# Refining a minibinder against archease

The target is archease from an unclassified Nitrospira, possibly a single domain of the protein.

Target sequence: MTDDMGKAHRFLDEIVLGDLAFEATGNSVSELFAAAGLAVIEVMADPLTVETNWTKDCFLSESELEDLFFEWLNSIVFIKDVEGVVFHKVHAMVRQDSENNLWHLDATLTGDRVDAARQDLRTDVKAVTKHLFEIRHDESGWYARAVLDL

Starting binder sequence: RRYRFDGPPLSDAADLREAADELDRRADEGAEDPDELRRIARRLRALADLLDENGSEASRRRLARWTRFRDGGDYVSLDVAVRHMAYALERR

Folding the sequences together gives this model.
């Protein structure tokens, strides 16, 4: 479900009234997490208008990949609210730790304090929901779908 | 002036209720914005009830993680964590 421009995510406005759904893909689980993270930050502000004066690392671990993915996306929304920031870019590295039956995320969020005079601010995201929430790996690669509550 | 939250991360319903009692105590003792502290205290207690009803070990880990990002300075940050947690538990 990528577009021809090489984006690894797309929005599904036609499917969910009052909320915003998106799909994301990746050739690796890390690329999927990054693509989905980018989708979330783009809803809140145009990344091209956000400077890079603020950075935060995010480290998460969960026994199930779907739980890690859910926690990842909701952490972006949480950080936006608690730090008063919007974002320019996302980096995500996901690894499976089979010895401990864990999945680990090491991510970096880059952006700046909210400044409506300089940034193209879009929509306030309240949360990522479990409605229609899915992550899978199949013969086509990694795929995910999530619904944002606006 | 802002109320500092400098305790350990909150990880269960008992921690939430204790934090709510602390905020009410500070509001009683002449905090700068007592009505806001009492509103946050009410939200903390509501979240404790939700955690008792709908919580899981994953929910408790998330609560602890989200209240660990507070380094003791800002009841607004605590309120954000509480509201995000409550939203997630009410939906699931």
């Amino acid at each position: 479900m990528t577009d021809d421009m090489g984006k690894a995510h797309r929005f599904l406005d036609e499917i969910v009234l009052g909320d915003l759904a998106f799909e994301a893909t990746g050739n690796s689980v890390s690329e999927l997490f990054a693509a989905a993270g980018l989708a979330v930050i783009e809803v809140m502000a145009d990344p091209l208008t956000v400077e890079t004066n603020w950075t935060k690392d995010c480290f998460l671990s969960e026994s199930e990949l779907e739980d890690l993915f859910f926690e990842w996306l909701n952490s972006i929304v949480f950080i936006k609210d608690v730090e008063g920031v919007v974002f320019h870019k996302v980096h995500a590295m996901v690894r499976q730790d089979s010895e401990n039956n864990l999945w680990h995320l090491d991510a970096t969020l880059t952006g700046d304090r909210v400044d409506a005079a300089r940034q193209d601010l879009r929509t306030d995201v309240k949360a990522v929901t479990k409605h229609l929430f899915e992550i899978r790996h199949d013969e086509s690669g990694w795929y995910a779908r999530a619904v944002l509550d606006l | 002036r802002r109320y500092r939250f400098d305790g350990p991360p909150l990880s269960d319903a008992a921690d939430l209720r204790e934090a709510a009692d602390e905020l009410d105590r500070r509001a009683d003792e002449g905090a700068e914005d007592p009505d806001e502290l009492r509103r946050i205290a009410r939200r903390l207690r509501a979240l404790a009830d939700l955690l008792d009803e709908n919580g899981s070990e994953a929910s408790r880990r998330r609560l602890a993680r989200w209240t660990r990002f507070r380094d003791g300075g800002d009841y607004v940050s605590l309120d954000v964590a509480v509201r995000h947690m409550a939203y997630a538990l009410e939906r699931r």

Every structure and outcome here is a computed prediction, and none comes from an assay.

## 1. R61K

Arg61, on the binder's third helix, forms a salt bridge with Glu62 on a strand of the target. Introduced into the starting design, our first parent, R61K produces a predicted loss in binding.

The variant has no reliable bound structure, so its contacts cannot be read. Lysine keeps the positive charge but is shorter and offers fewer hydrogen bonds, which may matter in this particular parent.

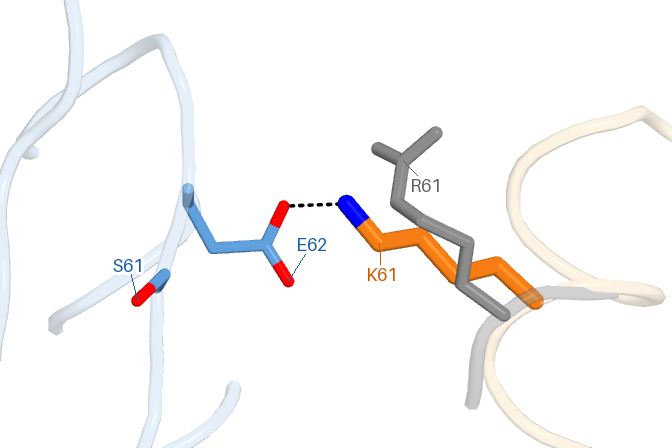
Binder mutation R61K beside target Ser61 and Glu62, with the old side chain in gray, the new one in orange and the target's residues in blue. Here and below, any dashes link polar atoms that lie close in one sampled model; some don't hold up in repeat predictions, and the text doesn't count them.

## 2. S77G

Ser77, on the binder's fourth helix, only grazes the target's Val82. For S77G, the predicted call is weaker binding than the parent's.

The variant cannot be placed on the target with confidence. Glycine removes the side chain and loosens the backbone, so it may unsettle the helix even where little direct contact is at stake.

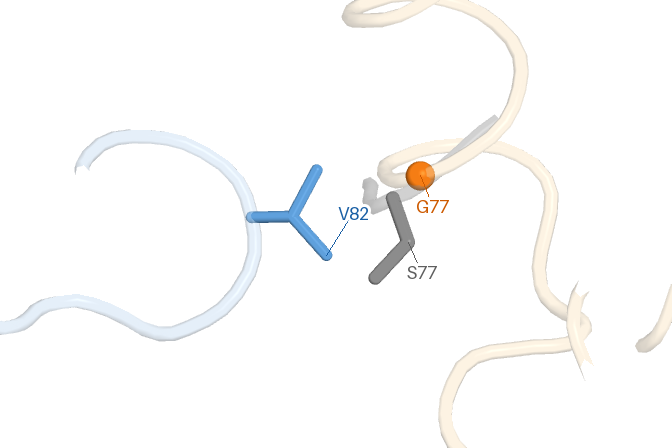
Binder mutation S77G with target Val82.

## 3. A81G

One turn along the same helix, binder Ala81 rests against the target's Phe78. Here A81G lowers predicted binding.

Again, no dependable complex emerges. Losing the methyl group probably removes a little nonpolar contact and, perhaps more importantly, replaces a strong helix former with a poor one.

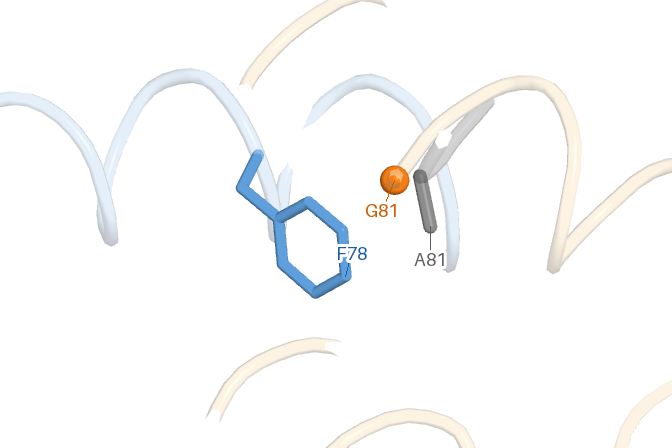
Binder mutation A81G with target Phe78.

## 4. S77L

This variant puts a large nonpolar side chain in place of binder Ser77, at the edge of target Val82. The takeaway for S77L is that modelled binding deteriorates.

How the variant sits on the target is uncertain. Leucine suits helices, so its bulk is the likelier problem. Together with the glycine result, this suggests that the position needs a side chain, but a small one.

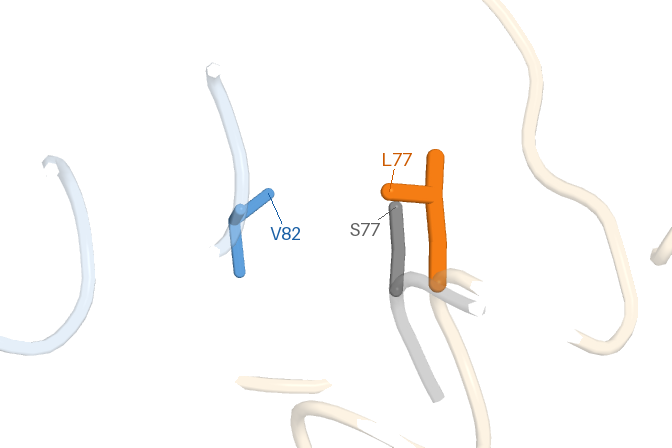
Binder mutation S77L with target Val82.

## 5. A81L

Leucine now replaces binder Ala81, which lies against target Phe78. Introduced into the parent, A81L produces a predicted gain in binding.

Surprisingly, Leu81 only brushes Phe78. The new packing appears elsewhere, as binder Phe69 on the third helix settles against target Lys56 and Ile79. Leucine may therefore act indirectly, adjusting how the binder's helices meet the target while preserving their helical shape. The A81L variant becomes the parent.

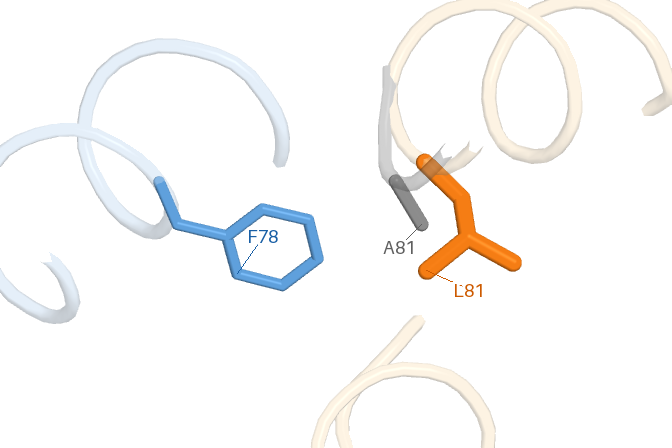
Binder mutation A81L with target Phe78.

## 6. R61H and H84Y

Binder Arg61 pairs with target Glu62. His84, on the binder's fourth helix, lies against target Val77, Phe78 and Asp81 and forms a hydrogen bond to that aspartate. For R61H with H84Y, the predicted call is much weaker binding.

No trustworthy arrangement of the two proteins is found. Histidine at 61 is short and mostly uncharged, making it a poor partner for glutamate, while tyrosine at 84 may be too long to reproduce histidine's fit. Either mutation or both could be responsible.

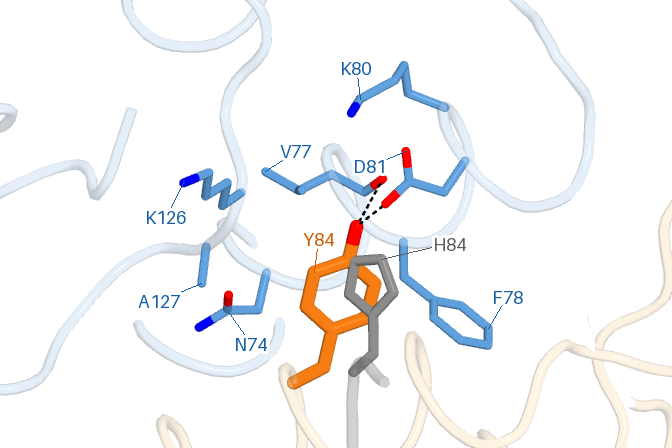
Binder mutation H84Y among target Asn74, Val77, Phe78, Lys80, Asp81, Lys126 and Ala127.

## 7. R62P

Arg62, on the binder's third helix, makes a salt bridge with Glu71 on the target's helix. Here R62P sharply lowers predicted binding.

The binding mode becomes unclear. Proline removes the charge and cannot donate the backbone hydrogen bond that a helix relies on. It probably costs the salt bridge and also distorts the helix carrying the neighboring arginines.

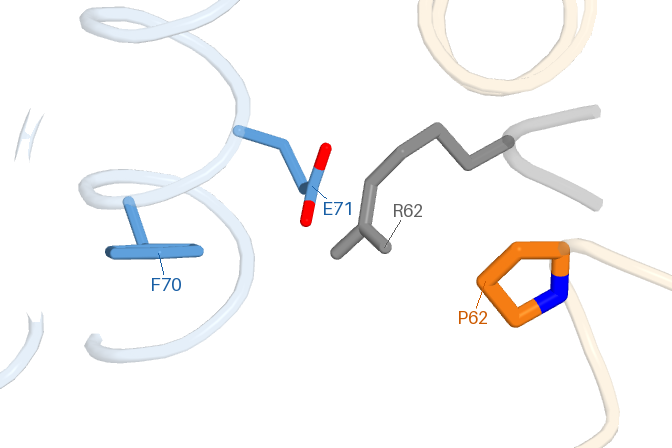
Binder mutation R62P with target Phe70 and Glu71.

## 8. R65M and L81V

Binder Arg65 does double duty, lying against target Leu60 while pairing its charge with Glu71. Binder Leu81 makes only light contact with target Phe78. The takeaway for R65M with L81V is that modelled binding deteriorates badly.

There is no reliable complex to inspect. Methionine could mimic the nonpolar stem of arginine but not its charged tip. Valine branches close to the backbone and suits a helix less well than leucine. The two possible costs cannot be separated.

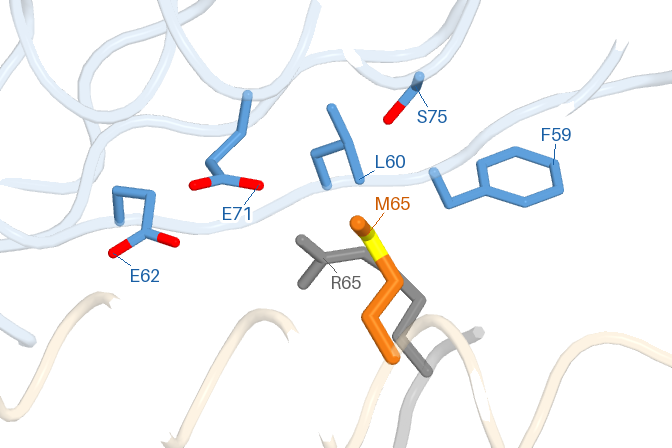
Binder mutation R65M with target Phe59, Leu60, Glu62, Glu71 and Ser75.

## 9. R62K and R65L

Binder Arg62 and Arg65 both form salt bridges with target Glu71, and Arg65 also covers Leu60. Introduced together into the parent, R62K and R65L produce a large predicted loss in binding.

This variant also lacks a convincing bound position. One charge is gone and the other sits on a shorter side chain, so Glu71 is plausibly left poorly paired. Both variants with a nonpolar residue at 65 fare badly, though each carries a second mutation.

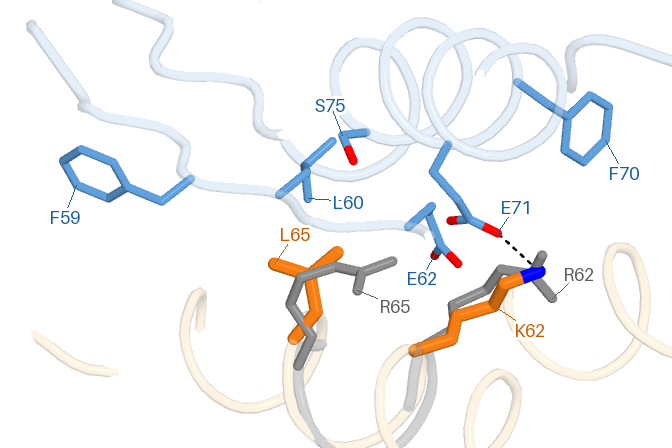
Binder mutations R62K and R65L with target Phe59, Leu60, Glu62, Phe70, Glu71 and Ser75.

## 10. R61K and W66Y

On the binder's third helix, Arg61 pairs with target Glu62, and Trp66 presses against target Phe78. For R61K with W66Y, the predicted call is stronger binding than the parent's.

Lys61 keeps the salt bridge and adds a hydrogen bond to the backbone of target Ser61. Tyr66 maintains the contact with Phe78 using a smaller ring, which may fit more easily.

R61K alone was unfavorable in the starting design, but here it accompanies both Tyr66 and Leu81, so its effect may depend on its surroundings. W66Y is not tested alone, and neither mutation can take sole credit. Both are carried into the new parent.

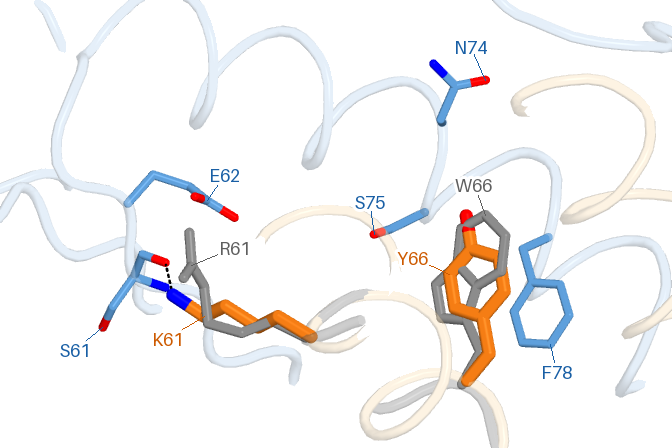
Binder mutations R61K and W66Y with target Ser61, Glu62, Asn74, Ser75 and Phe78.

## 11. A58R

Ala58, early in the binder's third helix, has no consistent contact with the target. Here A58R lowers predicted binding.

Arg58 nevertheless forms salt bridges with target Glu62 and Asp67 and lies against the latter, while binder Phe69 gains contact with target Glu83. These contacts do not explain the loss. Possibly the cost of ordering a long side chain beside other positive residues offsets the new pairing. The parent keeps Ala58.

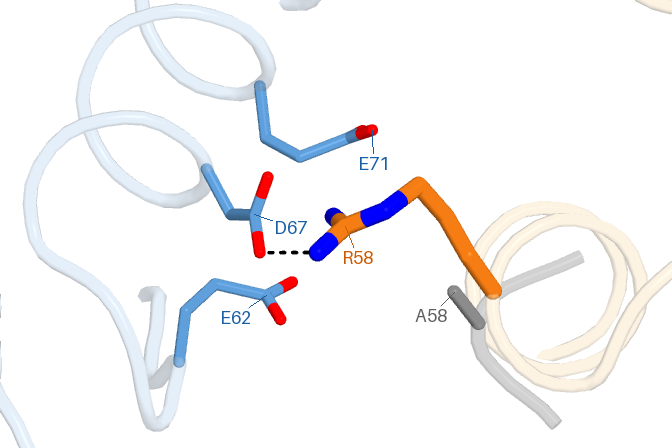
Binder mutation A58R with target Glu62, Asp67 and Glu71.

## 12. S77A

Binder Ser77 still just skims target Val82, and this variant removes its hydroxyl group. The takeaway for S77A is that modelled binding improves.

Ala77 touches Val82 just as lightly, so the contacts do not account for the gain. Alanine favors a helix more than serine or glycine does, without leucine's bulk. That reading fits all three substitutions, although the other two were made in an earlier parent. S77A is carried forward.

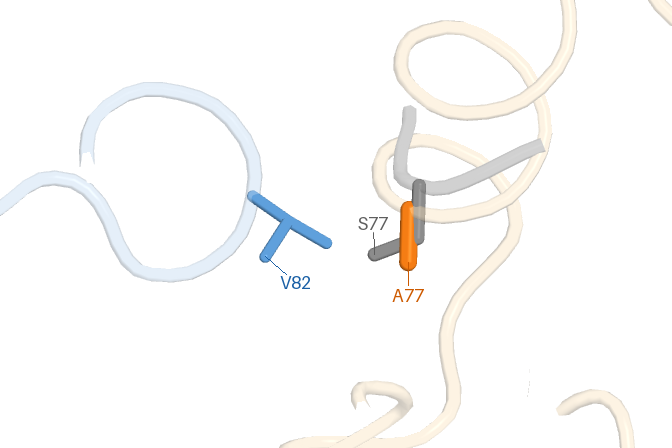
Binder mutation S77A with target Val82.

## 13. R62F and Y66H

Binder Arg62 pairs with target Glu71, and binder Tyr66 rests on target Phe78. Introduced into the parent, R62F and Y66H produce a steep drop in predicted binding.

The variant has no well-defined place on the target. Phenylalanine cannot form the salt bridge, and histidine offers Phe78 a smaller, more polar ring. Either could hurt. Every variant that replaces Arg62 fares badly, but only the proline mutation is made alone.

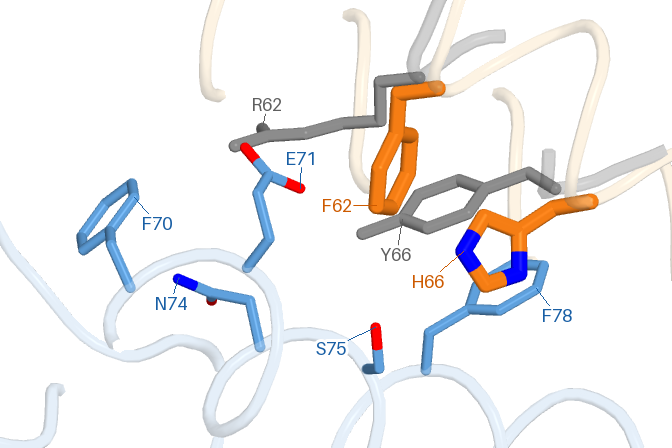
Binder mutations R62F and Y66H, laid onto the earlier design's pose, with target Phe70, Glu71, Asn74, Ser75 and Phe78.

## 14. A58R with Ala77 in place

Binder Ala58, which makes no lasting target contact, again becomes arginine, now in the parent carrying S77A. For A58R, the predicted call is essentially unchanged binding.

Arg58 reaches target Glu62 and Asp67 as before, and this time binder Arg70 gains contact with target Val82 and Glu83. The added contacts bring no net benefit, perhaps because exposed salt bridges compete with water. The parent stays as it is.

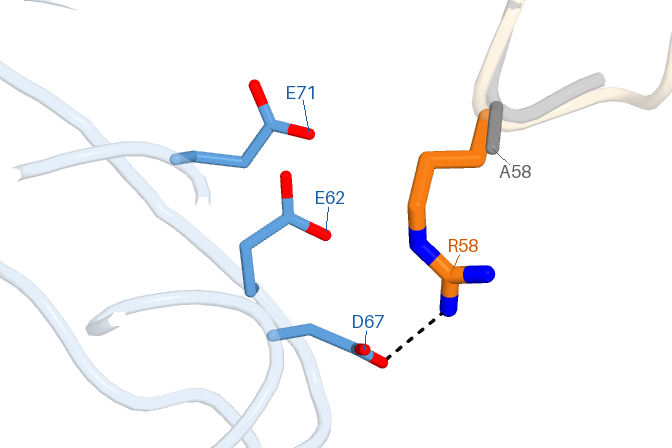
Binder mutation A58R with target Glu62, Asp67 and Glu71.

## 15. N54A

Asn54, at the end of the binder's second helix, has no regular contact with the target. Here N54A lowers predicted binding.

Ala54 also stays clear of the target, so the interface offers no explanation. Asparagine often helps terminate a helix, and it may support the turn that positions the third helix. The mutation is dropped.

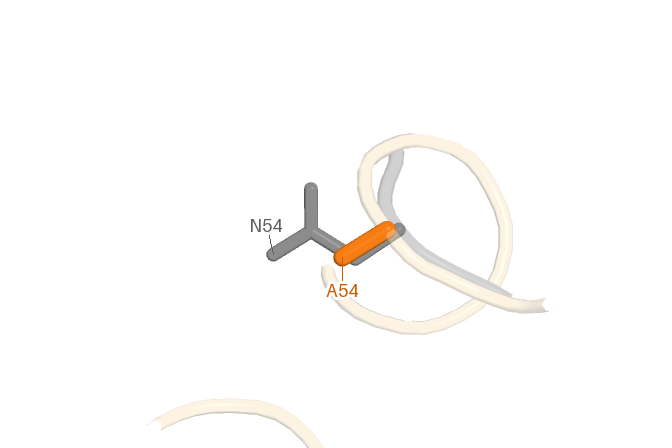
Binder mutation N54A, with no target residue close enough to be drawn.

## The final design

The best design is variant 12, which carries R61K, W66Y, S77A and A81L. It is predicted to bind far better than the starting design, and its interface is modelled with confidence.

Final binder sequence: RRYRFDGPPLSDAADLREAADELDRRADEGAEDPDELRRIARRLRALADLLDENGSEASRKRLARYTRFRDGGDYVALDVLVRHMAYALERR

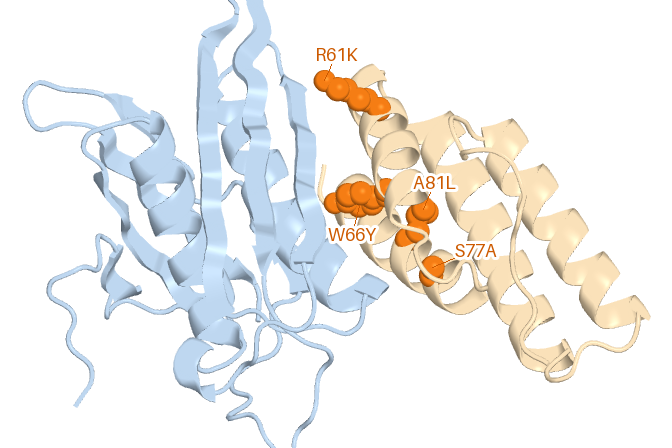
The whole final complex, with the target in pale blue, the binder in pale orange and the side chains that differ from the start as orange spheres.

## What the predictions favor against this target

The predictions favor positive side chains facing the target's acidic patch. Binder Arg62 and Arg65 pair with target Glu71, and Arg65 also covers Leu60. Lysine at binder position 61 engages target Glu62 and the Ser61 backbone, but is favored only in the company of Tyr66 and Leu81.

Around target Phe78, the models favor aromatic and nonpolar groups: binder Tyr66, Phe69, Val80 and His84. Phe69 extends this patch to target Lys56 and Ile79, and Val80 to Asp81 and Val82. Polar contacts border it, with binder His84 and Arg83 engaging target Asp81, and binder Tyr87 resting on target Ala127 and hydrogen bonding to Asp149. Binder positions 69, 80, 83 and 87 are never mutated, so their roles rest on structure alone, as does a possible repulsion between binder Asp71 and target Glu83.

Where the binder's fourth helix only brushes the target, good helix formers are preferred: a small alanine at 77 and leucine at 81. The predictions argue against glycine at either site, bulk at 77, proline at 62 and alanine in place of Asn54. Less firmly, because paired mutations are involved, they discourage removing the charge at 61 or 65, putting tyrosine at 84 or putting histidine at 66. An extra arginine at 58 adds salt bridges without any predicted gain in binding.